# Nanobody variants against a peptidyl-prolyl cis-trans isomerase

The starting design was a 120-residue nanobody (VHH), modelled with its binding loops against a peptidyl-prolyl cis-trans isomerase.

Target sequence: MCIDPTKRYTATMNISHGETVLGDVVIALNAAVAPNTVNNFVSLARYHYYDGLTFHRIIPGFMCQGGDPEGSGRGGPGYRFADELPKQGQYQLGSLAMANAGPDTNGSQFFIISGPSGVGLPPSYSLFGQVVKGMDIIDTIEKAPTGSQDRPNPAVTMNSVVITEHDE

Starting design: EVQLVESGGGVVQPGGSLRLSCAASGFTFSFYIMSWVRQAPGKGPEWVSSILFSGDTALYADSVKGRFTISRDNSKNTLYLQMNSLRPEDTALYYCAKELGIERSYYEYSSQGTLVTVSS

Co-folded model of the target and the binder:
């Protein structure tokens, strides 16, 4: 485990839409309730796994999904790990949760809740963070034009994901 | 055991309507995004429509927007597809599908489907 679960972690995502840099989204990571999920995310981010990946699936009123190196919804890091599920009703706007293909199939894909359909999710997705700055950027990208399979065109790109460890 | 049983297919003229149903059992229906997928003769599977958990949000392929309406009744564990203004290119075997998570690429289908034929 590369994190200390007693410390606080934030992720800073720099986001572009096409060639336009939109700015930074800052996410507080909740290692206390989802230590394995946060450890996975921090590990991948520190290895630059997410740098240059896209939000390949955006559904207005629901969520923005990304973190797939293939950009297809079928990619991942070559391993899967167990869920760390919330209780019913804990999702909110700006929640960061793991995408999956059923129970205990977490890999690298995640989503950020952008609307009421995401807030109303059943507790089947590991909840591990919360947007604390840049929700206006999330609101902007959820309105991006999309084509087939809800894929943004032009692409919405995570230029970098930088982890900050805080003493506390 | 997951079971999905489609019904309501048939032969209809262009411009006609059909309503498909899918009876679901063996899982907590309201916990899953449900989808309709179709397969025309000689083609691969084509996503048609999905409906989110409570039924408040529906998504459609461009080819069916404005003509098809997906709905669900969580109290009856049933998924529906109302198909209006049918065209010959809508001819296909229609499957209801349980999405295994938020990743659309992973579905559980029935083995049977219901056949829709649109011909004059």
């Amino acid at each position: 485990m590369c994190i200390d679960p007693t410390k606080r972690y934030t992720a800073t995502m720099n986001i572009s839409h096409g060639e336009t840099v939109l700015g930074d989204v800052v996410i507080a990571l909740n290692a206390a309730v989802a230590p394995n999920t946060v450890n996975n995310f921090v590990s991948l981010a520190r290895y630059h796994y997410y740098d240059g990946l896209t939000f390949h699936r955006i559904i207005p009123g629901f969520m923005c999904q990304g973190g797939d190196p293939e950009g297809s919804g079928r990619g991942g890091p070559g391993y899967r790990f167990a869920d760390e599920l919330p209780k019913q009703g804990q999702y909110q706007l700006g929640s960061l949760a793991m995408a999956n293909a059923g129970p205990d199939t977490n890999g690298s894909q995640f989503f950020i809740i952008s609307g009421p359909s995401g807030v109303g999710l059943p507790p089947s997705y590991s909840l591990f963070g919360q947007v604390v700055k840049g929700m206006d950027i999330i609101d902007t990208i959820e309105k991006a034009p999309t084509g087939s399979q809800d894929r943004p065109n032009p692409a919405v790109t995570m230029n970098s994901v930088v982890i900050t460890e805080h003493d506390e | 055991e997951v079971q999905l049983v489609e019904s309501g297919g048939g032969v209809v003229q262009p411009g006609g309507s059909l309503r498909l149903s899918c009876a679901a059992s063996g899982f907590t229906f309201s916990f899953y995004i449900m989808s309709w997928v179709r397969q025309a003769p000689g083609k691969g599977p084509e996503w048609v429509s999905s409906i989110l958990f409570s039924g408040d949000t529906a998504l459609y392929a461009d080819s069916v927007k404005g003509r098809f309406t997906i709905s669900r009744d969580n109290s009856k564990n049933t998924l529906y597809l109302q198909m209006n203004s049918l065209r010959p290119e809508d001819t296909a075997l229609y499957y209801c599908a349980k999405e295994l998570g938020i990743e659309r690429s992973y579905y559980e289908y029935s083995s049977q489907g219901t056949l829709v034929t649109v011909s004059s």

Numbering is sequential along each chain, rather than by an antibody scheme. Binder I102 lay against target F62, F111 and Y125, with its backbone hydrogen-bonded to target R57 and N100. Binder F31, I33, L52, F53 and L59 covered a hydrophobic surface formed by target I59, F62, L121 and P122. Binder R104 formed a salt bridge with target D150 beside the like-charged target R57, while binder S105 and Y106 met target R74 and A101, respectively.

All structures and rankings here were computed, not measured. Each candidate was made from, and compared with, the best design so far, called the reference.

(1) L100W ranked lower than the starting design. Binder L100 had only grazed target A101 and G102. The larger indole may have lacked room there, but the candidate could not be placed reliably enough to tell.

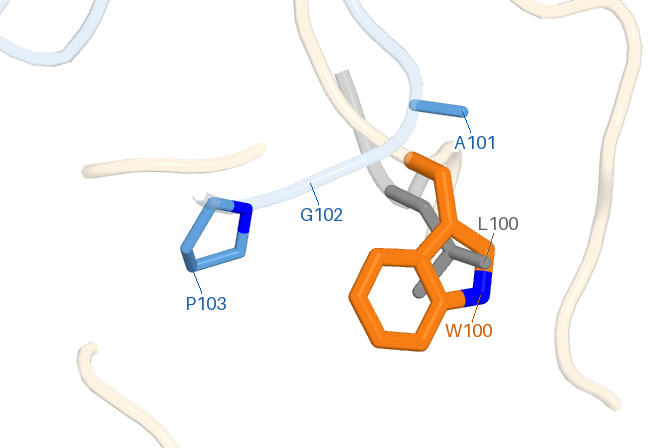
L100W beside target A101, G102 and P103, with the old side chain gray, the new one orange and target residues blue. Only one of the repeated predictions is pictured each time, with dashes for its possible hydrogen bonds; only those that persist from model to model count as bonds in the text.

(2) With L52W and G101A, predicted affinity decreased. Binder L52 had rested on target F62, and binder G101 had lightly met target N100, A101, G102 and Y125. Both edits added bulk, but without a dependable pose neither could be singled out.

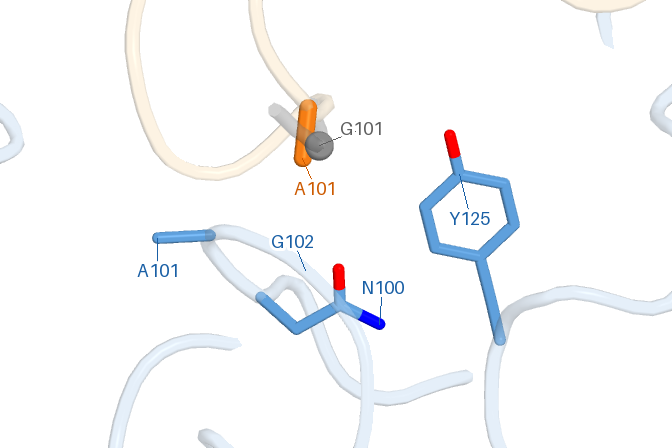
G101A beside target N100, A101, G102 and Y125.

(3) L52Y with S105T weakened the modelled interaction. The edits altered the leucine against target F62 and added a methyl branch to the serine that hydrogen-bonded to target R74. Whether either contact survived was unclear, because the new placement was uncertain.

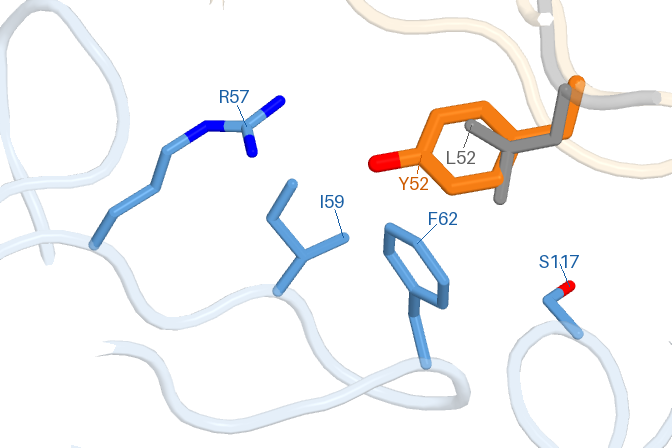
L52Y with target R57, I59, F62 and S117.

(4) The candidate carrying L52G and I102F ranked worse. Glycine removed a side chain touching target F62, while phenylalanine enlarged the one nestled against target F62, F111 and Y125. Lost packing or crowding was plausible, though no trustworthy complex emerged.

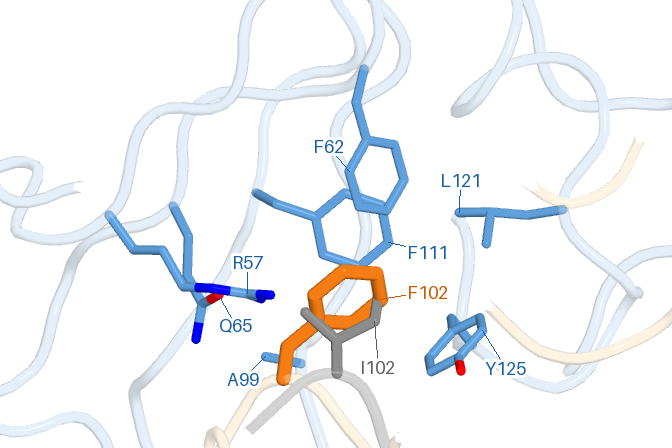
I102F among target residues including F62, F111 and Y125.

(5) F53I and R104H made binding less likely, by the model. Binder F53 had spanned target F62, L121 and P122, and binder R104 had paired with target D150. A shorter, mostly neutral histidine would probably lose that salt bridge, but the pose was unresolved and either edit could have mattered.

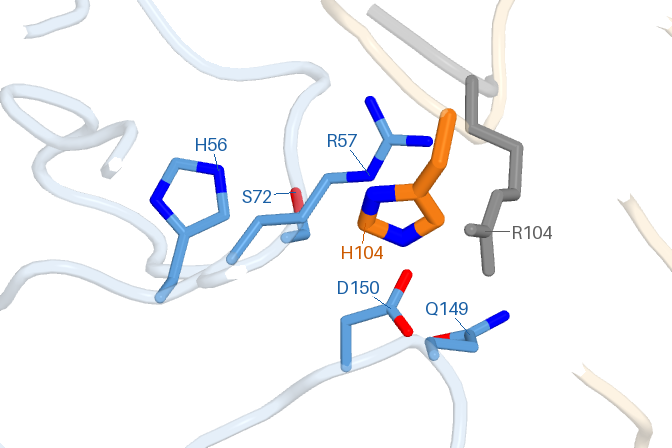
R104H near target H56, R57, S72, Q149 and D150.

(6) Combining L100N with Y106W lowered the ranking. Both original residues had bordered target A101, the tyrosine more substantially. One position became more polar and the other bulkier, but no reliable geometry was available to explain the result.

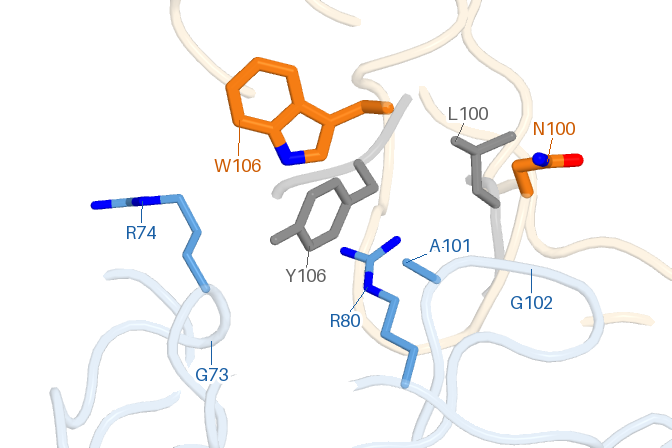
Y106W and L100N laid onto the reference pose, near target R74, R80, A101 and G102.

(7) E99D decreased predicted affinity. Binder E99 had made only marginal contact with target R57, and aspartate kept the charge with less reach. The candidate had no convincing placement, and so slight an original contact did not explain the loss.

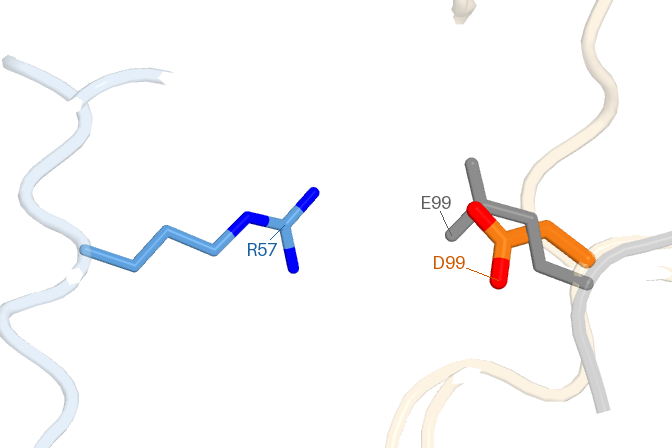
E99D laid onto the reference pose, beside target R57.

(8) F53I together with L59I ranked worse. The first edit removed the ring against target F62, L121 and P122, and the second shifted the branching of the side chain touching target I59. Hydrophobic character alone may not have sufficed, although the new contacts could not be established.

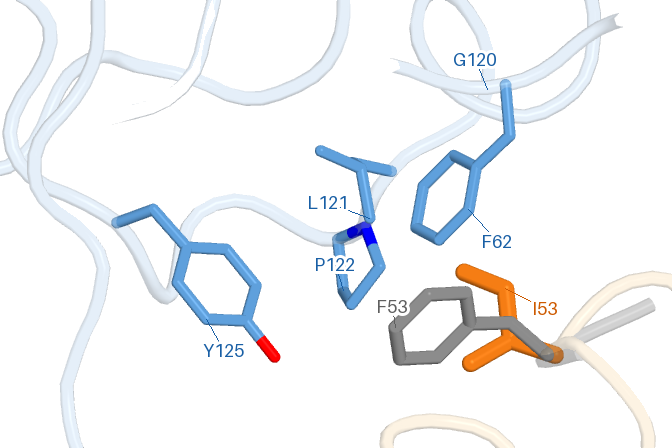
F53I laid onto the reference pose, near target F62, L121 and P122.

(9) The modelled interaction grew weaker with L52H, and the binding orientation was left in doubt. The polar imidazole was probably a poorer partner than leucine for the ring of target F62. The starting design remained the reference.

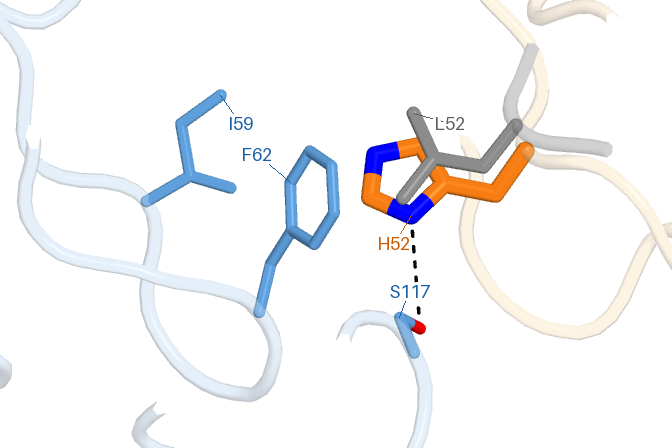
L52H beside target I59, F62 and S117.

(10) T57I with E103H ranked higher. Binder T57 had only brushed target S117, whereas I57 settled against target G61. Binder H103 replaced the glutamate's glancing contacts with hydrogen bonds to the backbone of target G73 and N100, and lay against target N100 and A101. These gains apparently outweighed the loss of packing between binder R104 and target R57, though the edits' separate shares were unknown. Both were carried forward.

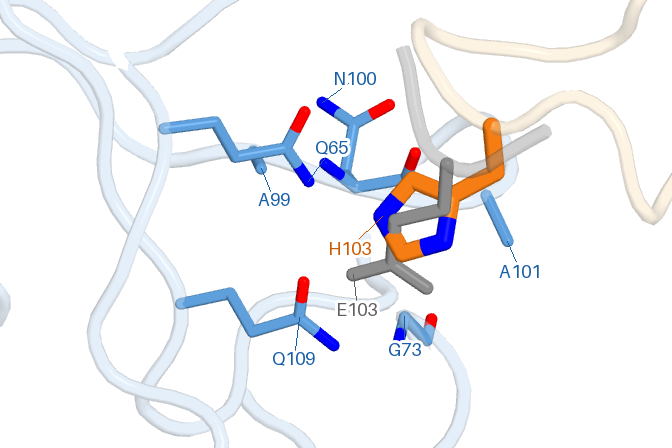
E103H among target Q65, G73, A99, N100, A101 and Q109.

(11) I102W ranked lower than the new reference. Tryptophan kept the isoleucine's packing partners, added target M63, Q65 and L121, and hydrogen-bonded to target Y125. However, the backbone hydrogen bond with target N100 disappeared, as did packing between binder S105 and target R74. The large ring may have filled the pocket at the cost of shifting the loop.

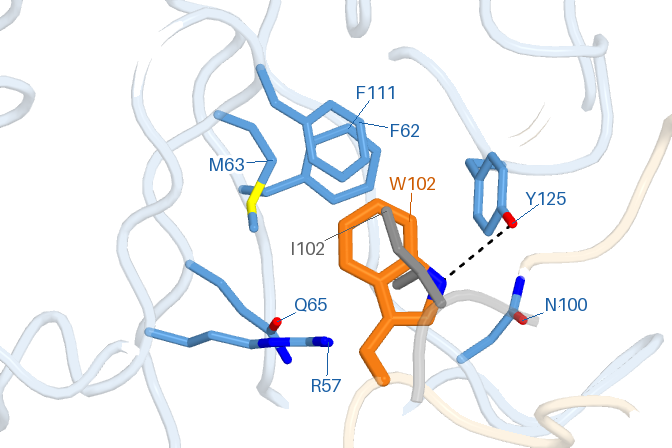
I102W among target residues including F62, M63, N100 and Y125.

(12) With I102L and H103E, predicted affinity increased greatly, and this candidate became the reference. Binder L102 kept the isoleucine's contacts and added a hydrogen bond from its backbone to target Q65. Binder E103 gave up the histidine's bond to target G73, but formed a salt bridge with target R80, fitted against target A99, N100 and Q109, and paired backbones with target N100. New backbone hydrogen bonds also joined binder L100 to target G102 and binder R104 to target G73, and that arginine again leaned on target R57.

The same glutamate had hardly engaged the target in the starting design. This suggested that leucine, which branches farther from the backbone than isoleucine, let the loop seat better, although I102L was not tested alone.

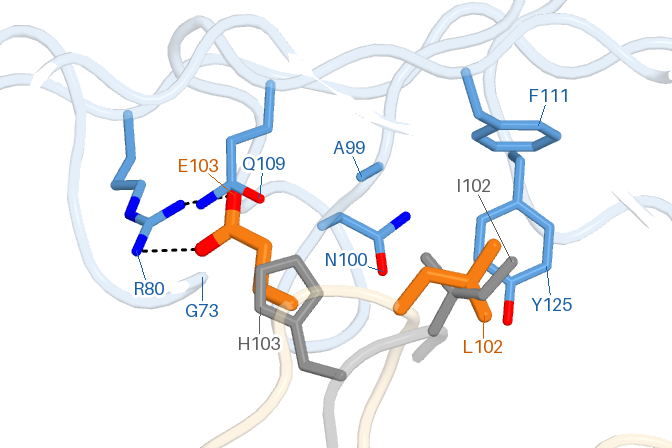
I102L and H103E with target G73, R80, A99, N100, Q109, F111 and Y125.

(13) S105G ranked better and was kept. The serine's hydrogen bond and packing with target R74 were lost, and glycine made no persistent contact. Neighbouring binder R104, however, gained a hydrogen bond to the backbone of target S72 and no longer sat against target R57. Glycine's flexibility may have let the two positive charges separate.

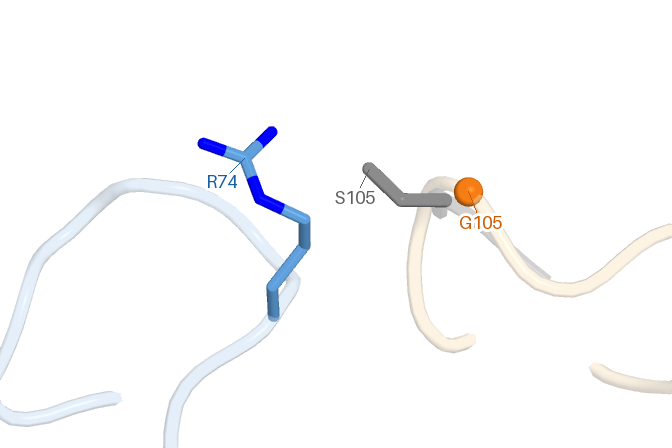
S105G beside target R74.

(14) By the model, Y106E was less likely to bind. Glutamate still touched target A101 but lost the tyrosine's hydrogen bond to target R80. No salt bridge replaced it despite the complementary charge, perhaps because the shorter side chain could not reach.

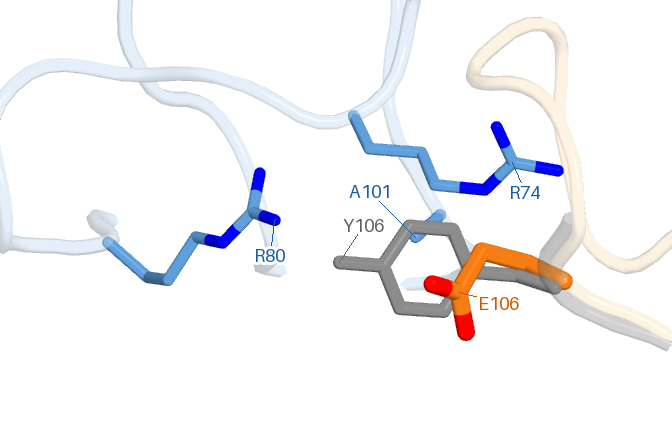
Y106E near target R74, R80 and A101.

(15) L59R and L100S weakened the modelled interaction. Binder R59 exchanged hydrophobic contact with target I59 for a salt bridge with target D150, while binder S100 lost the backbone hydrogen bond with target G102. The new charge pair seemingly did not repay the combined losses.

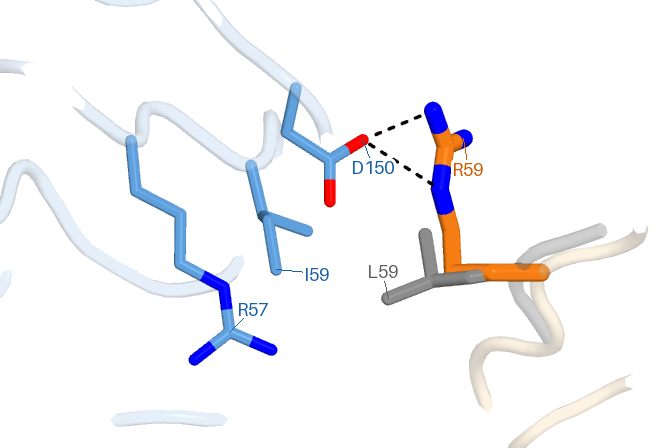
L59R near target R57, I59 and D150.

(16) G101W with L102E ranked far lower, and no credible pose was found. Tryptophan put a large ring where glycine had skimmed the target, and glutamate put a charge where leucine had met target F62, A99, F111 and Y125. Either crowding or the cost of burying a charge could have been responsible.

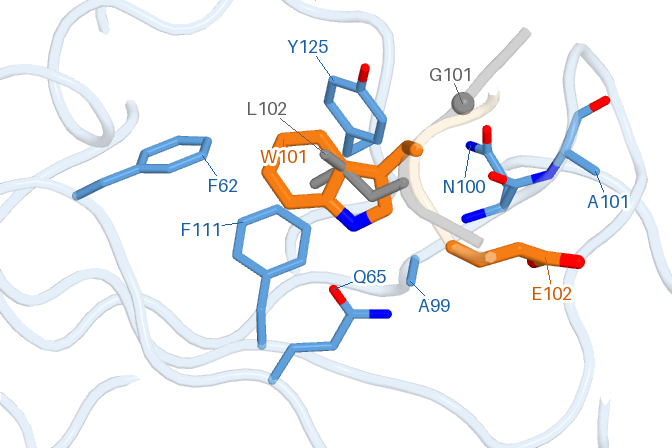
L102E and G101W among target residues including F62, N100, F111 and Y125.

(17) Predicted affinity decreased sharply with L59F and Y106M. Binder F59 touched target D150 as well as target I59, while binder M106 kept contact with target A101 but lost the hydrogen bond to target R80. Binder R104 switched its hydrogen bond from the backbone of target S72 to that of target Q149 and returned beside target R57. The lost bond at position 106 and renewed repulsion may both have contributed.

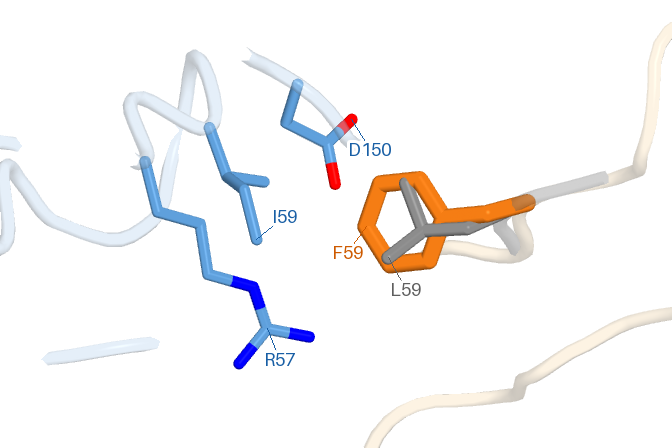
L59F near target R57, I59 and D150.

(18) L102P ranked far worse. The leucine's backbone had hydrogen-bonded to target R57, Q65 and N100. Proline lacks an amide hydrogen and restricts the backbone, so it probably disrupted this network, though the modelled complex was too uncertain to confirm that.

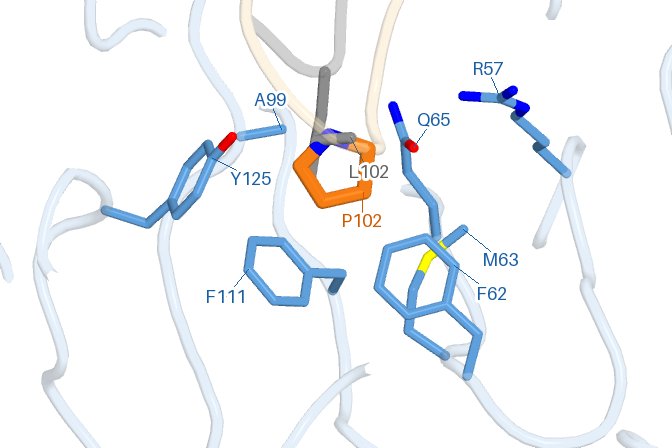
L102P among target residues including R57, F62, Q65 and F111.

Candidate 13 was the best design overall. It differed from the start by T57I, I102L and S105G, with position 103 back to glutamate. It ranked far higher than the start, and its interface was predicted with confidence.

Final design: EVQLVESGGGVVQPGGSLRLSCAASGFTFSFYIMSWVRQAPGKGPEWVSSILFSGDIALYADSVKGRFTISRDNSKNTLYLQMNSLRPEDTALYYCAKELGLERGYYEYSSQGTLVTVSS

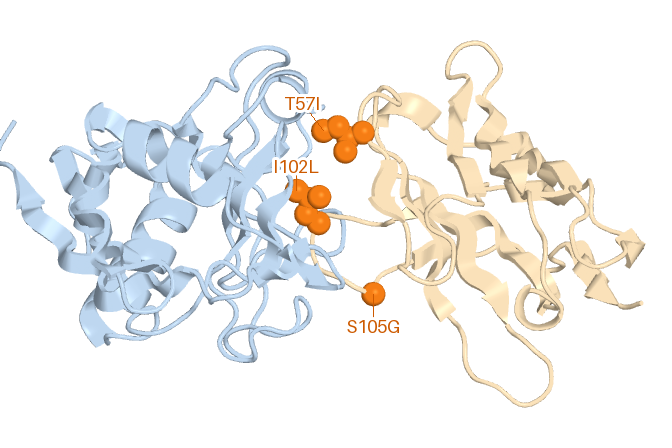
The final complex, with the target pale blue, the binder pale orange and side chains that differ from the start as orange spheres.

Against this target, the predictions favored leucine at binder position 102, seated against target F62, A99, F111 and Y125 within a loop held by backbone hydrogen bonds. Binder E103 and Y106 supplied an acid and a hydrogen-bonding aromatic for target R80, and glycine at 105 appeared to help binder R104 stay clear of target R57. A second, hydrophobic patch used binder F31, L52, F53, I57 and L59 to cover target I59, G61, F62 and L121 to P123, alongside a hydrogen bond from binder D56 to target S117.

The predictions disfavored tryptophan or proline at binder position 102, histidine at 52, aspartate at 99, tryptophan at 100 and glutamate at 106. Evidence against a charge at 102, bulk at 101 and replacements at 53 or 59 came only from paired edits. Overall, they favored preserving the loop's backbone hydrogen bonds and separating like charges over simply adding side-chain contacts.